The target is a response regulator transcription factor from Nitriliruptor.

Target sequence: MTRILIVEDDPHVAALVTGLLEFEGYEVVTAVDGLEGLFKVRNADVDAVVLDVMMPDIDGTRVLQQLLEEHDGSLPVPILVMTGSTLGARRCRELLGVRAVIDKPFDPEVLVERVREMLAAATDGPTS

Starting nanobody, numbered sequentially along the chain: EVQLVESGGGLVQAGGSLRLSCVASGIINSLFSAAWYRQPPGNERDWVATIKRRGIEYADSVKGRFTVSRDNAKNTLYLQMNSLEPEDTATYYCWDNFNKIWGQGTLVTVSS

Backbone model:
């Protein structure tokens, strides 16, 4: 069962994204802040992370920074970023790639497609 | 800018082994859903193996002889090829499914 962690402090956004991903057949776990997010990346056997980088107190950029430090400059799982900041989005695109950043407010179809692509088996992908 | 670079190809005698590498550069969010393909001389590109977060799948022709792995610390995908046969002669490519990028290929020649 594919398990996705959502790190999001806004309960309405978390519920929306949870509903979208559960409808697609994913198992969803949530974290309301960066500390809980880090704990669950380490302990909850997640396959991917959907991360809001604009959270109060411990923001998502610190989650990324901590994971990179723990993993010698790499990531343990793929990460998709949600952000409402154009400046923060640029930094994340440079680090994670343009396909890994979704602006808020987001198109639900785009979010679902990016998660699918992030986790899809390659035998389903390339035709050329 | 994201690039995939394969290496480790060469000439080997039948029964031998080679280990291919595919290194992703430019971004750190790569090679989590990835695959190896090969193109024999004069033929189409064939699927060899796929790695995703929770599984690895192999083409029947290589099962038991080839092993795929990923080194998270090096952002590198590997293909360990054992018991090589002349039919394994091909240019081998890696594919990153999320970033939609092919590598440039590395040639493996297996002699009798």
């Amino acid at each position: 069962m594919t398990r996705i962690l959502i790190v999001e402090d806004d309960p309405h956004v978390a519920a929306l994204v949870t509903g979208l991903l559960e409808f697609e057949g994913y198992e969803v776990v949530t974290a309301v802040d960066g500390l809980e997010g880090l704990f669950k990346v380490r302990n909850a056997d997640v396959d991917a992370v959907v991360l809001d980088v604009m959270m109060p107190d411990i923001d998502g950029t610190r989650v990324l920074q901590q994971l990179l430090e723990e993993h010698d400059g790499s990531l343990p799982v793929p990460i998709l970023v949600m952000t409402g900041s154009t400046l923060g989005a640029r930094r994340c695109r440079e680090l994670l790639g343009v396909r890994a950043v979704i602006d808020k407010p987001f198109d639900p179809e785009v979010l679902v497609e990016r998660v699918r692509e992030m986790l899809a088996a390659a035998t389903d992908g390339p035709t050329s | 800018e994201v690039q995939l670079v394969e290496s480790g190809g060469g000439l080997v005698q039948a029964g031998g082994s080679l280990r291919l590498s595919c290194v992703a550069s430019g971004i750190i969010n790569s090679l989590f859903s990835a695959a190896w393909y090969r193109q024999p001389p004069g033929n189409e590109r064939d699927w060899v193996a796929t790695i995703k977060r929770r599984g690895i799948e192999y083409a029947d022709s290589v099962k038991g002889r080839f092993t795929v792995s990923r080194d998270n610390a090096k952002n590198t995908l590997y293909l360990q090829m054992n018991s090589l046969e002349p039919e394994d002669t091909a240019t081998y490519y890696c594919w990153d499914n999320f970033n939609k990028i092919w590598g440039q290929g590395t040639l493996v020649t297996v002699s009798s």

All structures and binding changes here are computed predictions, and none has been measured.

Round 1. Logged N99R. Predicted affinity for the target: much worse. In the starting design, which serves as the reference, Asn99 of CDR3 only grazes target Arg99. The variant cannot be placed on the target with confidence. Repulsion between the new arginine and the target's is a plausible cause, and the substitution is dropped.

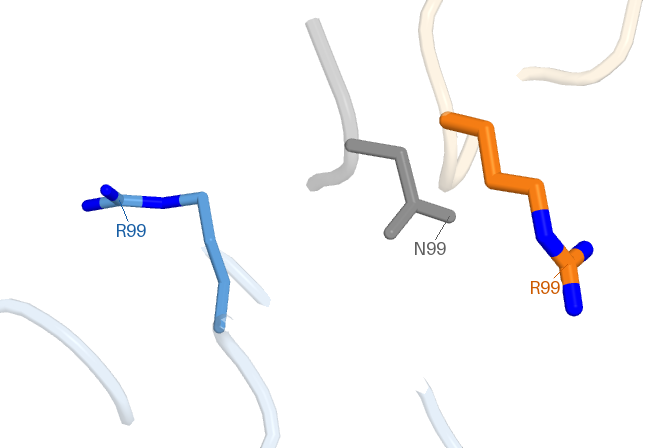
N99R beside target Arg99, with the old side chain in gray, the new one in orange and the target in blue. Here and below, any dashes link polar atoms that lie close in one sampled model; the text follows the consensus of the predictions, so the two can differ.

Round 2. The modelled interaction of the G26V, S33G variant loses strength against the reference. In CDR1, Gly26 lies at the fringe of target Glu94, while Ser33 hydrogen-bonds to the backbone of target Ala120. No reliable pose emerges for the variant. Removing one glycine and adding another could alter the loop's shape, but the effects cannot be separated. Neither is kept.

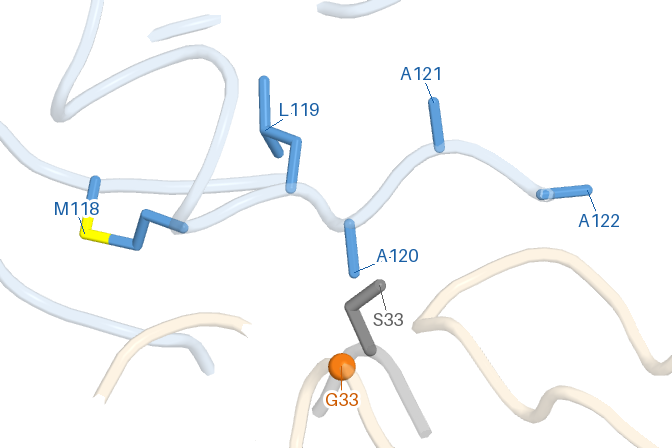
S33G with the target stretch from Met118 to Ala122.

Round 3. The R54L, N99S variant is predicted to bind far less tightly than the reference. Arg54 of CDR2 forms salt bridges with target Asp45 and Asp47 and hydrogen-bonds to the Asp45 backbone, none of which a leucine side chain can do. Binder Asn99 has little contact to lose, so the missing charge is a natural suspect. However, the variant's placement is uncertain and N99S may contribute.

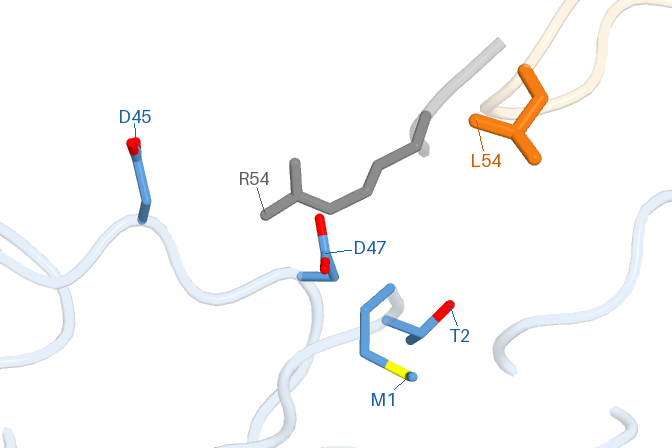
R54L near target Met1, Thr2, Asp45 and Asp47.

Round 4. Looking at S33E, the computed binding verdict is strongly unfavorable. The binder's small Ser33 sits against the backbone of target Ala120, and with glutamate there no convincing complex forms. The site probably lacks room for a long, charged side chain, which would also face backbone carbonyl oxygens.

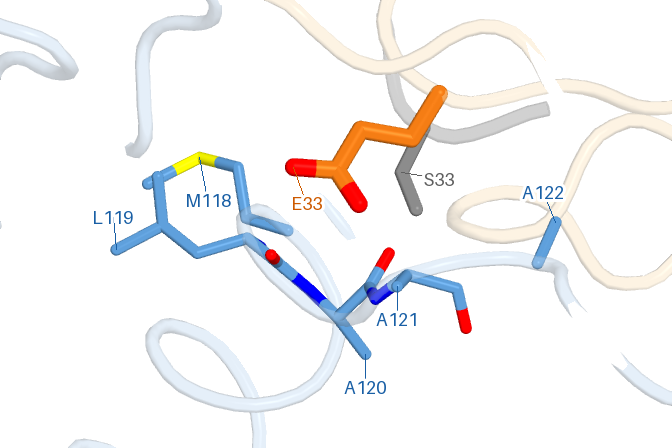
S33E alongside target Leu119, Ala120 and Ala121.

Round 5. The predicted binding call for I28T is essentially no change. Ile28 of CDR1 rests against target Leu68, Leu75, Leu95 and Leu96, with a main-chain hydrogen bond to Leu95. Threonine retains that bond and the contacts with Leu68 and Leu75, trading the remaining packing for another hydrogen bond to the Leu95 backbone. The polar gain may offset the hydrophobic loss. The reference keeps Ile28.

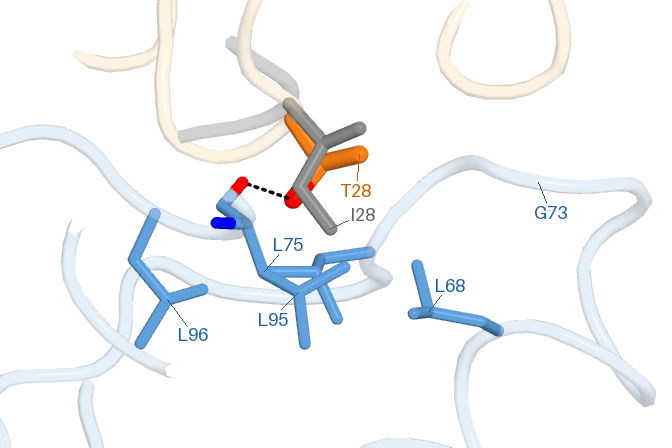
I28T among target Leu68, Leu75, Leu95 and Leu96.

Round 6. Logged F98W. Predicted affinity: worsened. Phe98 of CDR3 nestles among target Arg99, Ala100, Arg114, Glu117 and Met118, and its backbone hydrogen-bonds to that Arg99. The tryptophan variant has no dependable pose. A site that suits a phenyl ring may be too tight for the larger indole, and Phe98 stays.

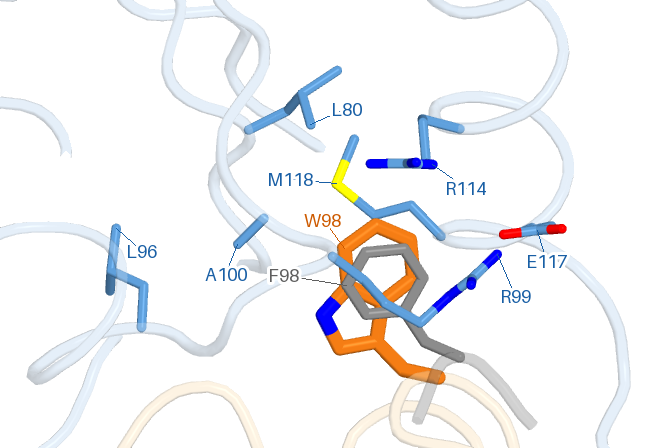
F98W surrounded by target Arg99, Ala100, Arg114, Glu117 and Met118.

Round 7. The modelled interaction of the I27N, R53S variant gains a great deal of strength over the reference. In CDR1, Asn27 keeps isoleucine's contacts with target Leu96 and Gly97 but gives up Leu95. In CDR2, Ser53 still touches target Asp47, and exchanges arginine's hydrogen bond to the target Val46 backbone for main-chain and side-chain bonds to the backbone of target Leu119.

Nearby contacts shift too. Binder Ser33 and Asn97 gain hydrogen bonds to the backbones of target Ala121 and Ala120, respectively. Binder Lys52 moves from Ala121 to Ala120, while binder Thr50 and Asn97 let go of target Ala122. The smaller serine may let the target's C-terminal segment settle closer, though neither substitution is tested alone. Both enter the new reference.

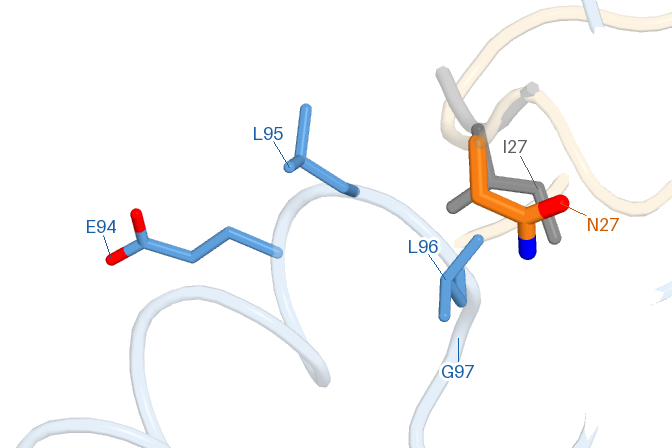
I27N next to target Glu94, Leu95, Leu96 and Gly97.

Round 8. The N97K variant is expected to bind much less tightly than the reference. Asn97 of CDR3 hydrogen-bonds to the backbones of target Glu117 and Ala120 and leans on Ala121. With lysine, the binding geometry is unresolved. A short amide can bridge neighboring backbone groups in a way that a long, flexible cation probably cannot.

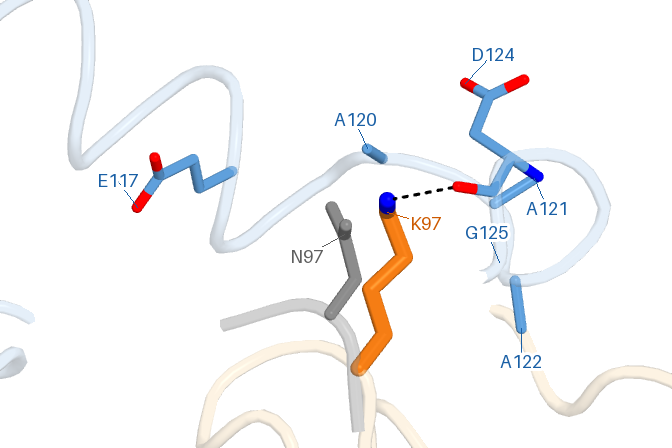
N97K with target Glu117, Ala120, Ala121 and Ala122.

Round 9. For R54L alone, the computed verdict is unfavorable. Binder Arg54 makes a salt bridge with target Asp47 in the current reference, whereas leucine merely brushes target Met1 and Thr2. Binder Lys52 also loses its contact with target Ala120. With the substitution isolated, the result supports a role for positive charge opposite this acidic patch, and Arg54 is retained.

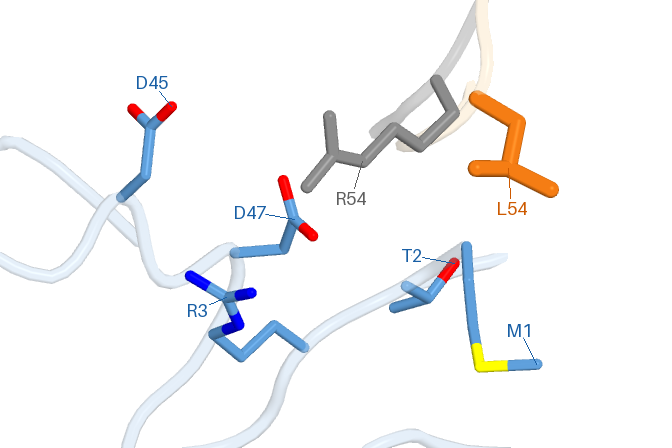
R54L with target Met1, Thr2, Arg3, Asp45 and Asp47.

Round 10. The predicted binding call for N29L is a large loss. Asn29 of CDR1 hydrogen-bonds to the backbone of target Ile79 and lies against target Leu96. Leucine finds no lasting contact, and the nanobody adopts a different pose. Despite the hydrophobic surroundings, the amide's hydrogen bond seems to help hold the loop in register.

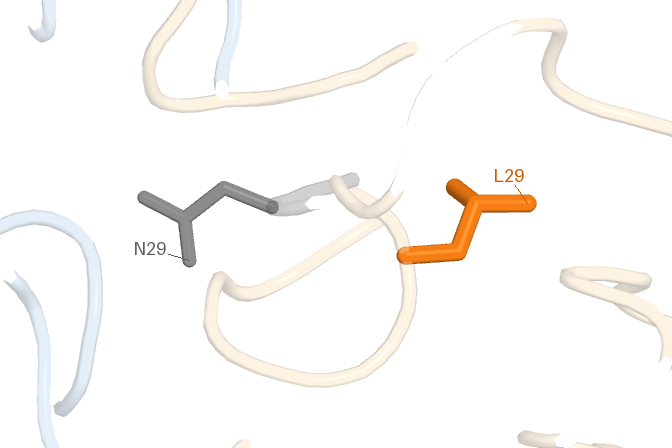
N29L, with the old binder laid onto the new pose and no target residue near enough to draw.

Round 11. Logged F32I. Predicted affinity: sharply worsened. Phe32 of CDR1 spreads across the target loop formed by Leu75, Pro76, Val77 and Pro78. The isoleucine variant yields no trustworthy arrangement. Hydrophobicity alone appears insufficient, perhaps because a flat ring covers this proline-rich surface better than a shorter, branched chain.

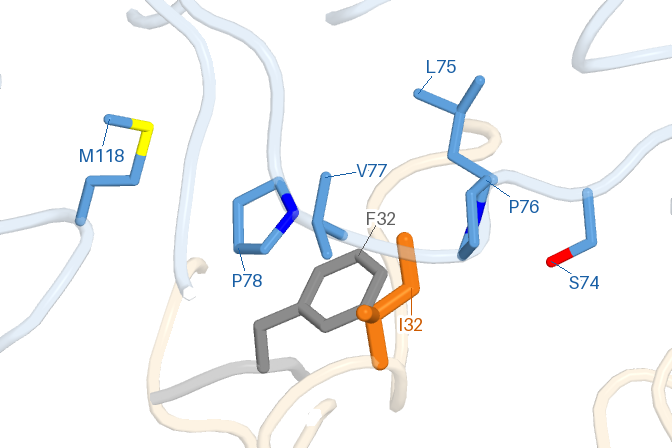
F32I at target Leu75, Pro76, Val77 and Pro78.

Round 12. The modelled interaction of the N27D variant loses considerable strength against the reference. Binder Asn27 sits on target Leu96 and Gly97, which aspartate only skims. Farther away, the hydrogen bond from binder Ser33 to target Ala121 and the main-chain bond from binder Ser53 to target Leu119 disappear, and binder Lys52 slips back from target Ala120 to Ala121. Added packing of binder Asn29 on target Pro78 and binder Thr50 on target Ala122 does not compensate. Since the two side chains are similar in shape, the likely problem is negative charge, possibly because target Glu94 is nearby.

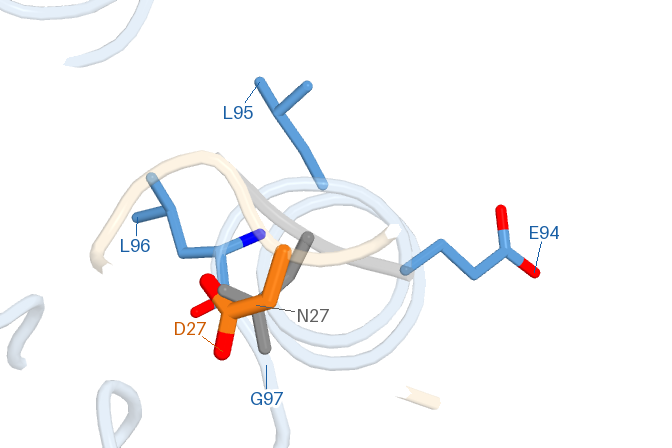
N27D facing target Glu94, Leu95, Leu96 and Gly97.

Round 13. The G26Y, K52D variant is predicted to bind far more weakly than the reference. Binder Gly26 hardly reaches target Glu94, and binder Lys52 rests on target Ala120. The variant has no well-defined pose, and those modest contacts do not explain so large a drop. Either the bulk at position 26 or the charge reversal at 52 could be responsible.

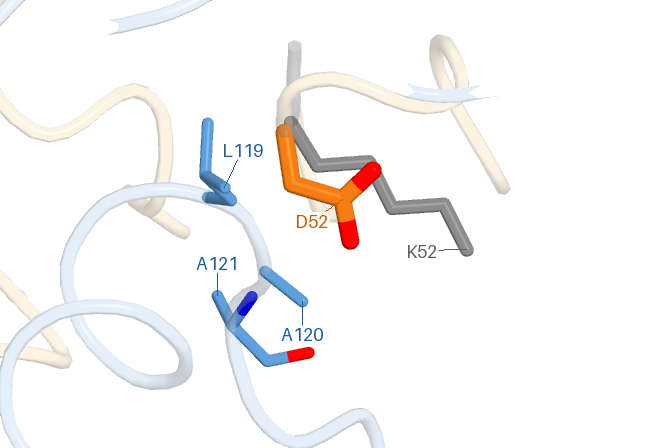
K52D near target Leu119, Ala120 and Ala121, with the variant laid onto the reference pose.

Round 14. Looking at F32I with N97Y, the computed verdict is strongly unfavorable. The binder loses both the ring that covers target Leu75 through Pro78 and the amide that bonds to target Glu117 and Ala120, and it cannot be positioned reliably. F32I alone already causes a large predicted loss, so this round says little about tyrosine at 97.

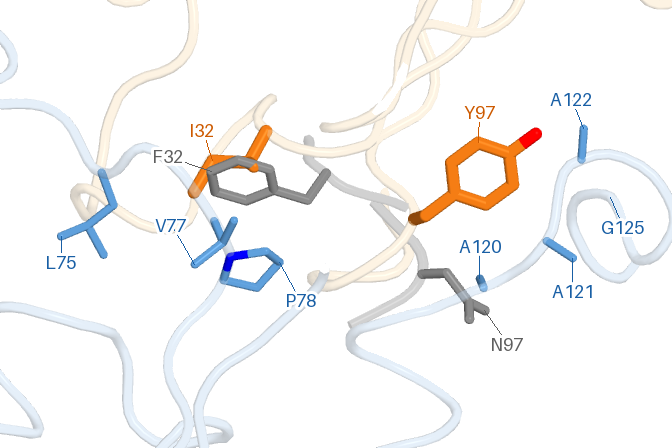
F32I and N97Y with target Leu75, Val77, Pro78, Ala120 and Ala121.

Round 15. The predicted binding call for F32S with F98Y is a heavy loss. Serine offers little surface to the target's Leu75 to Pro78 loop, while tyrosine adds a hydroxyl to the ring lodged by target Ala100 and Met118. No credible pose is found. The result fits the earlier sensitivity of both binder phenylalanines without showing which matters more.

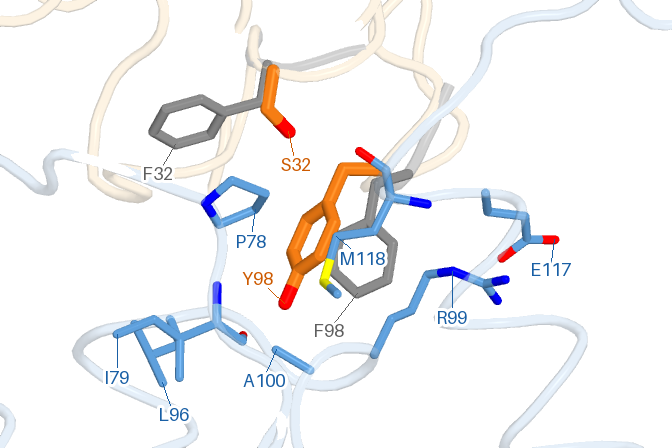
F98Y and F32S near target Pro78, Arg99, Ala100 and Met118, with the variant laid onto the reference pose.

Round 16. Logged I28L. Predicted affinity: improved. Binder Leu28 preserves the packing against target Leu68, Leu75 and Leu95 and the main-chain bond to Leu95. It releases target Leu96, while neighboring binder Asn29 picks up target Pro78. Moving the side-chain branch farther from the backbone may let CDR1 fit this leucine cluster more comfortably. Leu28 joins the reference.

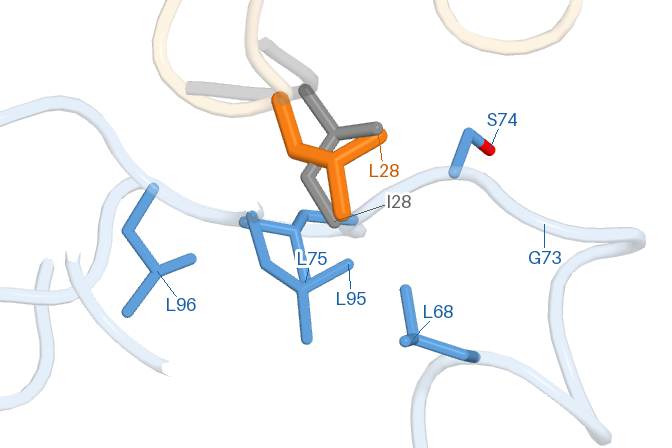
I28L among target Leu68, Leu75, Leu95 and Leu96.

Round 17. The modelled interaction of the S33A variant gains strength over the reference. Binder Ser33 hydrogen-bonds to the backbones of target Ala120 and Ala121. Alanine gives up those bonds, stays against Ala120 and adds contact with target Leu119. The hydroxyl's bonds may not repay the cost of shedding its water. A preference for a small, nonpolar side chain would also fit the glutamate result and, less directly, the paired glycine result. Ala33 is carried forward.

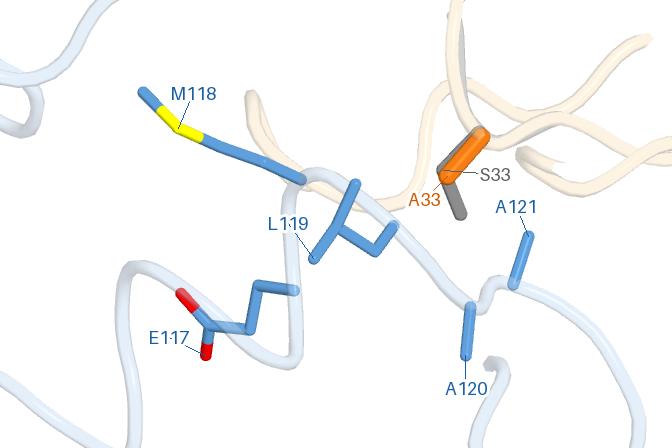
S33A beside the target stretch from Glu117 to Ala121.

Round 18. The K52D, R54L variant is expected to bind much less tightly than the reference. Binder Lys52 now has only glancing contact with target Leu119 through Ala121. Binder Arg54 forms salt bridges with target Asp45 and Asp47 and hydrogen-bonds to the backbones of target Met1 and Asp45. The variant's placement is uncertain. R54L alone has a milder effect in round 9, suggesting that an acid at 52 adds a penalty near the target's aspartates, although the reference differs between the two rounds. Neither substitution is kept.

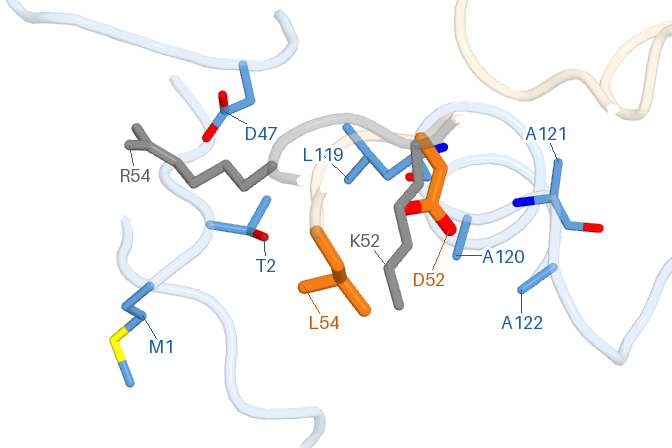
R54L and K52D near target Met1, Asp47, Leu119 and Ala120, with the variant laid onto the reference pose.

The best design carries I27N, I28L, S33A and R53S. It has a confidently modelled interface and is predicted to bind far better than the starting nanobody.

Final sequence: EVQLVESGGGLVQAGGSLRLSCVASGNLNSLFAAAWYRQPPGNERDWVATIKSRGIEYADSVKGRFTVSRDNAKNTLYLQMNSLEPEDTATYYCWDNFNKIWGQGTLVTVSS

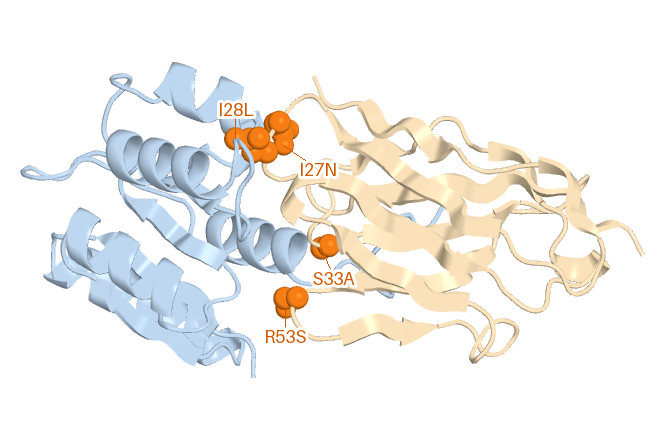
The whole final complex, with the target in pale blue, the binder in pale orange and the side chains that differ from the start as orange spheres.

The predictions favor a binder that combines closely fitted hydrophobic side chains with hydrogen bonds to the target's backbone. Binder Phe32 covers the target's Leu75 to Pro78 loop, binder Phe98 fills the site by target Ala100 and Met118, and leucine is the best residue tried at binder position 28, against the target's leucine cluster. Short amides suit binder positions 29 and 97, the first reaching the backbone of target Ile79 and the second those of target Glu117 and Ala120.

Near target Leu119 and Ala120, the predictions favor small binder residues: alanine at 33 and serine at 53, the latter supported only in combination with Asn27. Binder Arg54 supplies the positive charge opposite target Asp45 and Asp47. Binder Tyr37, Trp95 and Trp102 also meet target Pro126, and binder Lys100 pairs with target Glu117, but their importance is untested.

On the binder, the predictions argue against acids at 27 or 33, leucine at 29 or 54, long cations at 97 or 99, and the tested replacements for either interface phenylalanine. An acid at 52 and larger residues at 26 also look risky, though that evidence comes only from paired substitutions.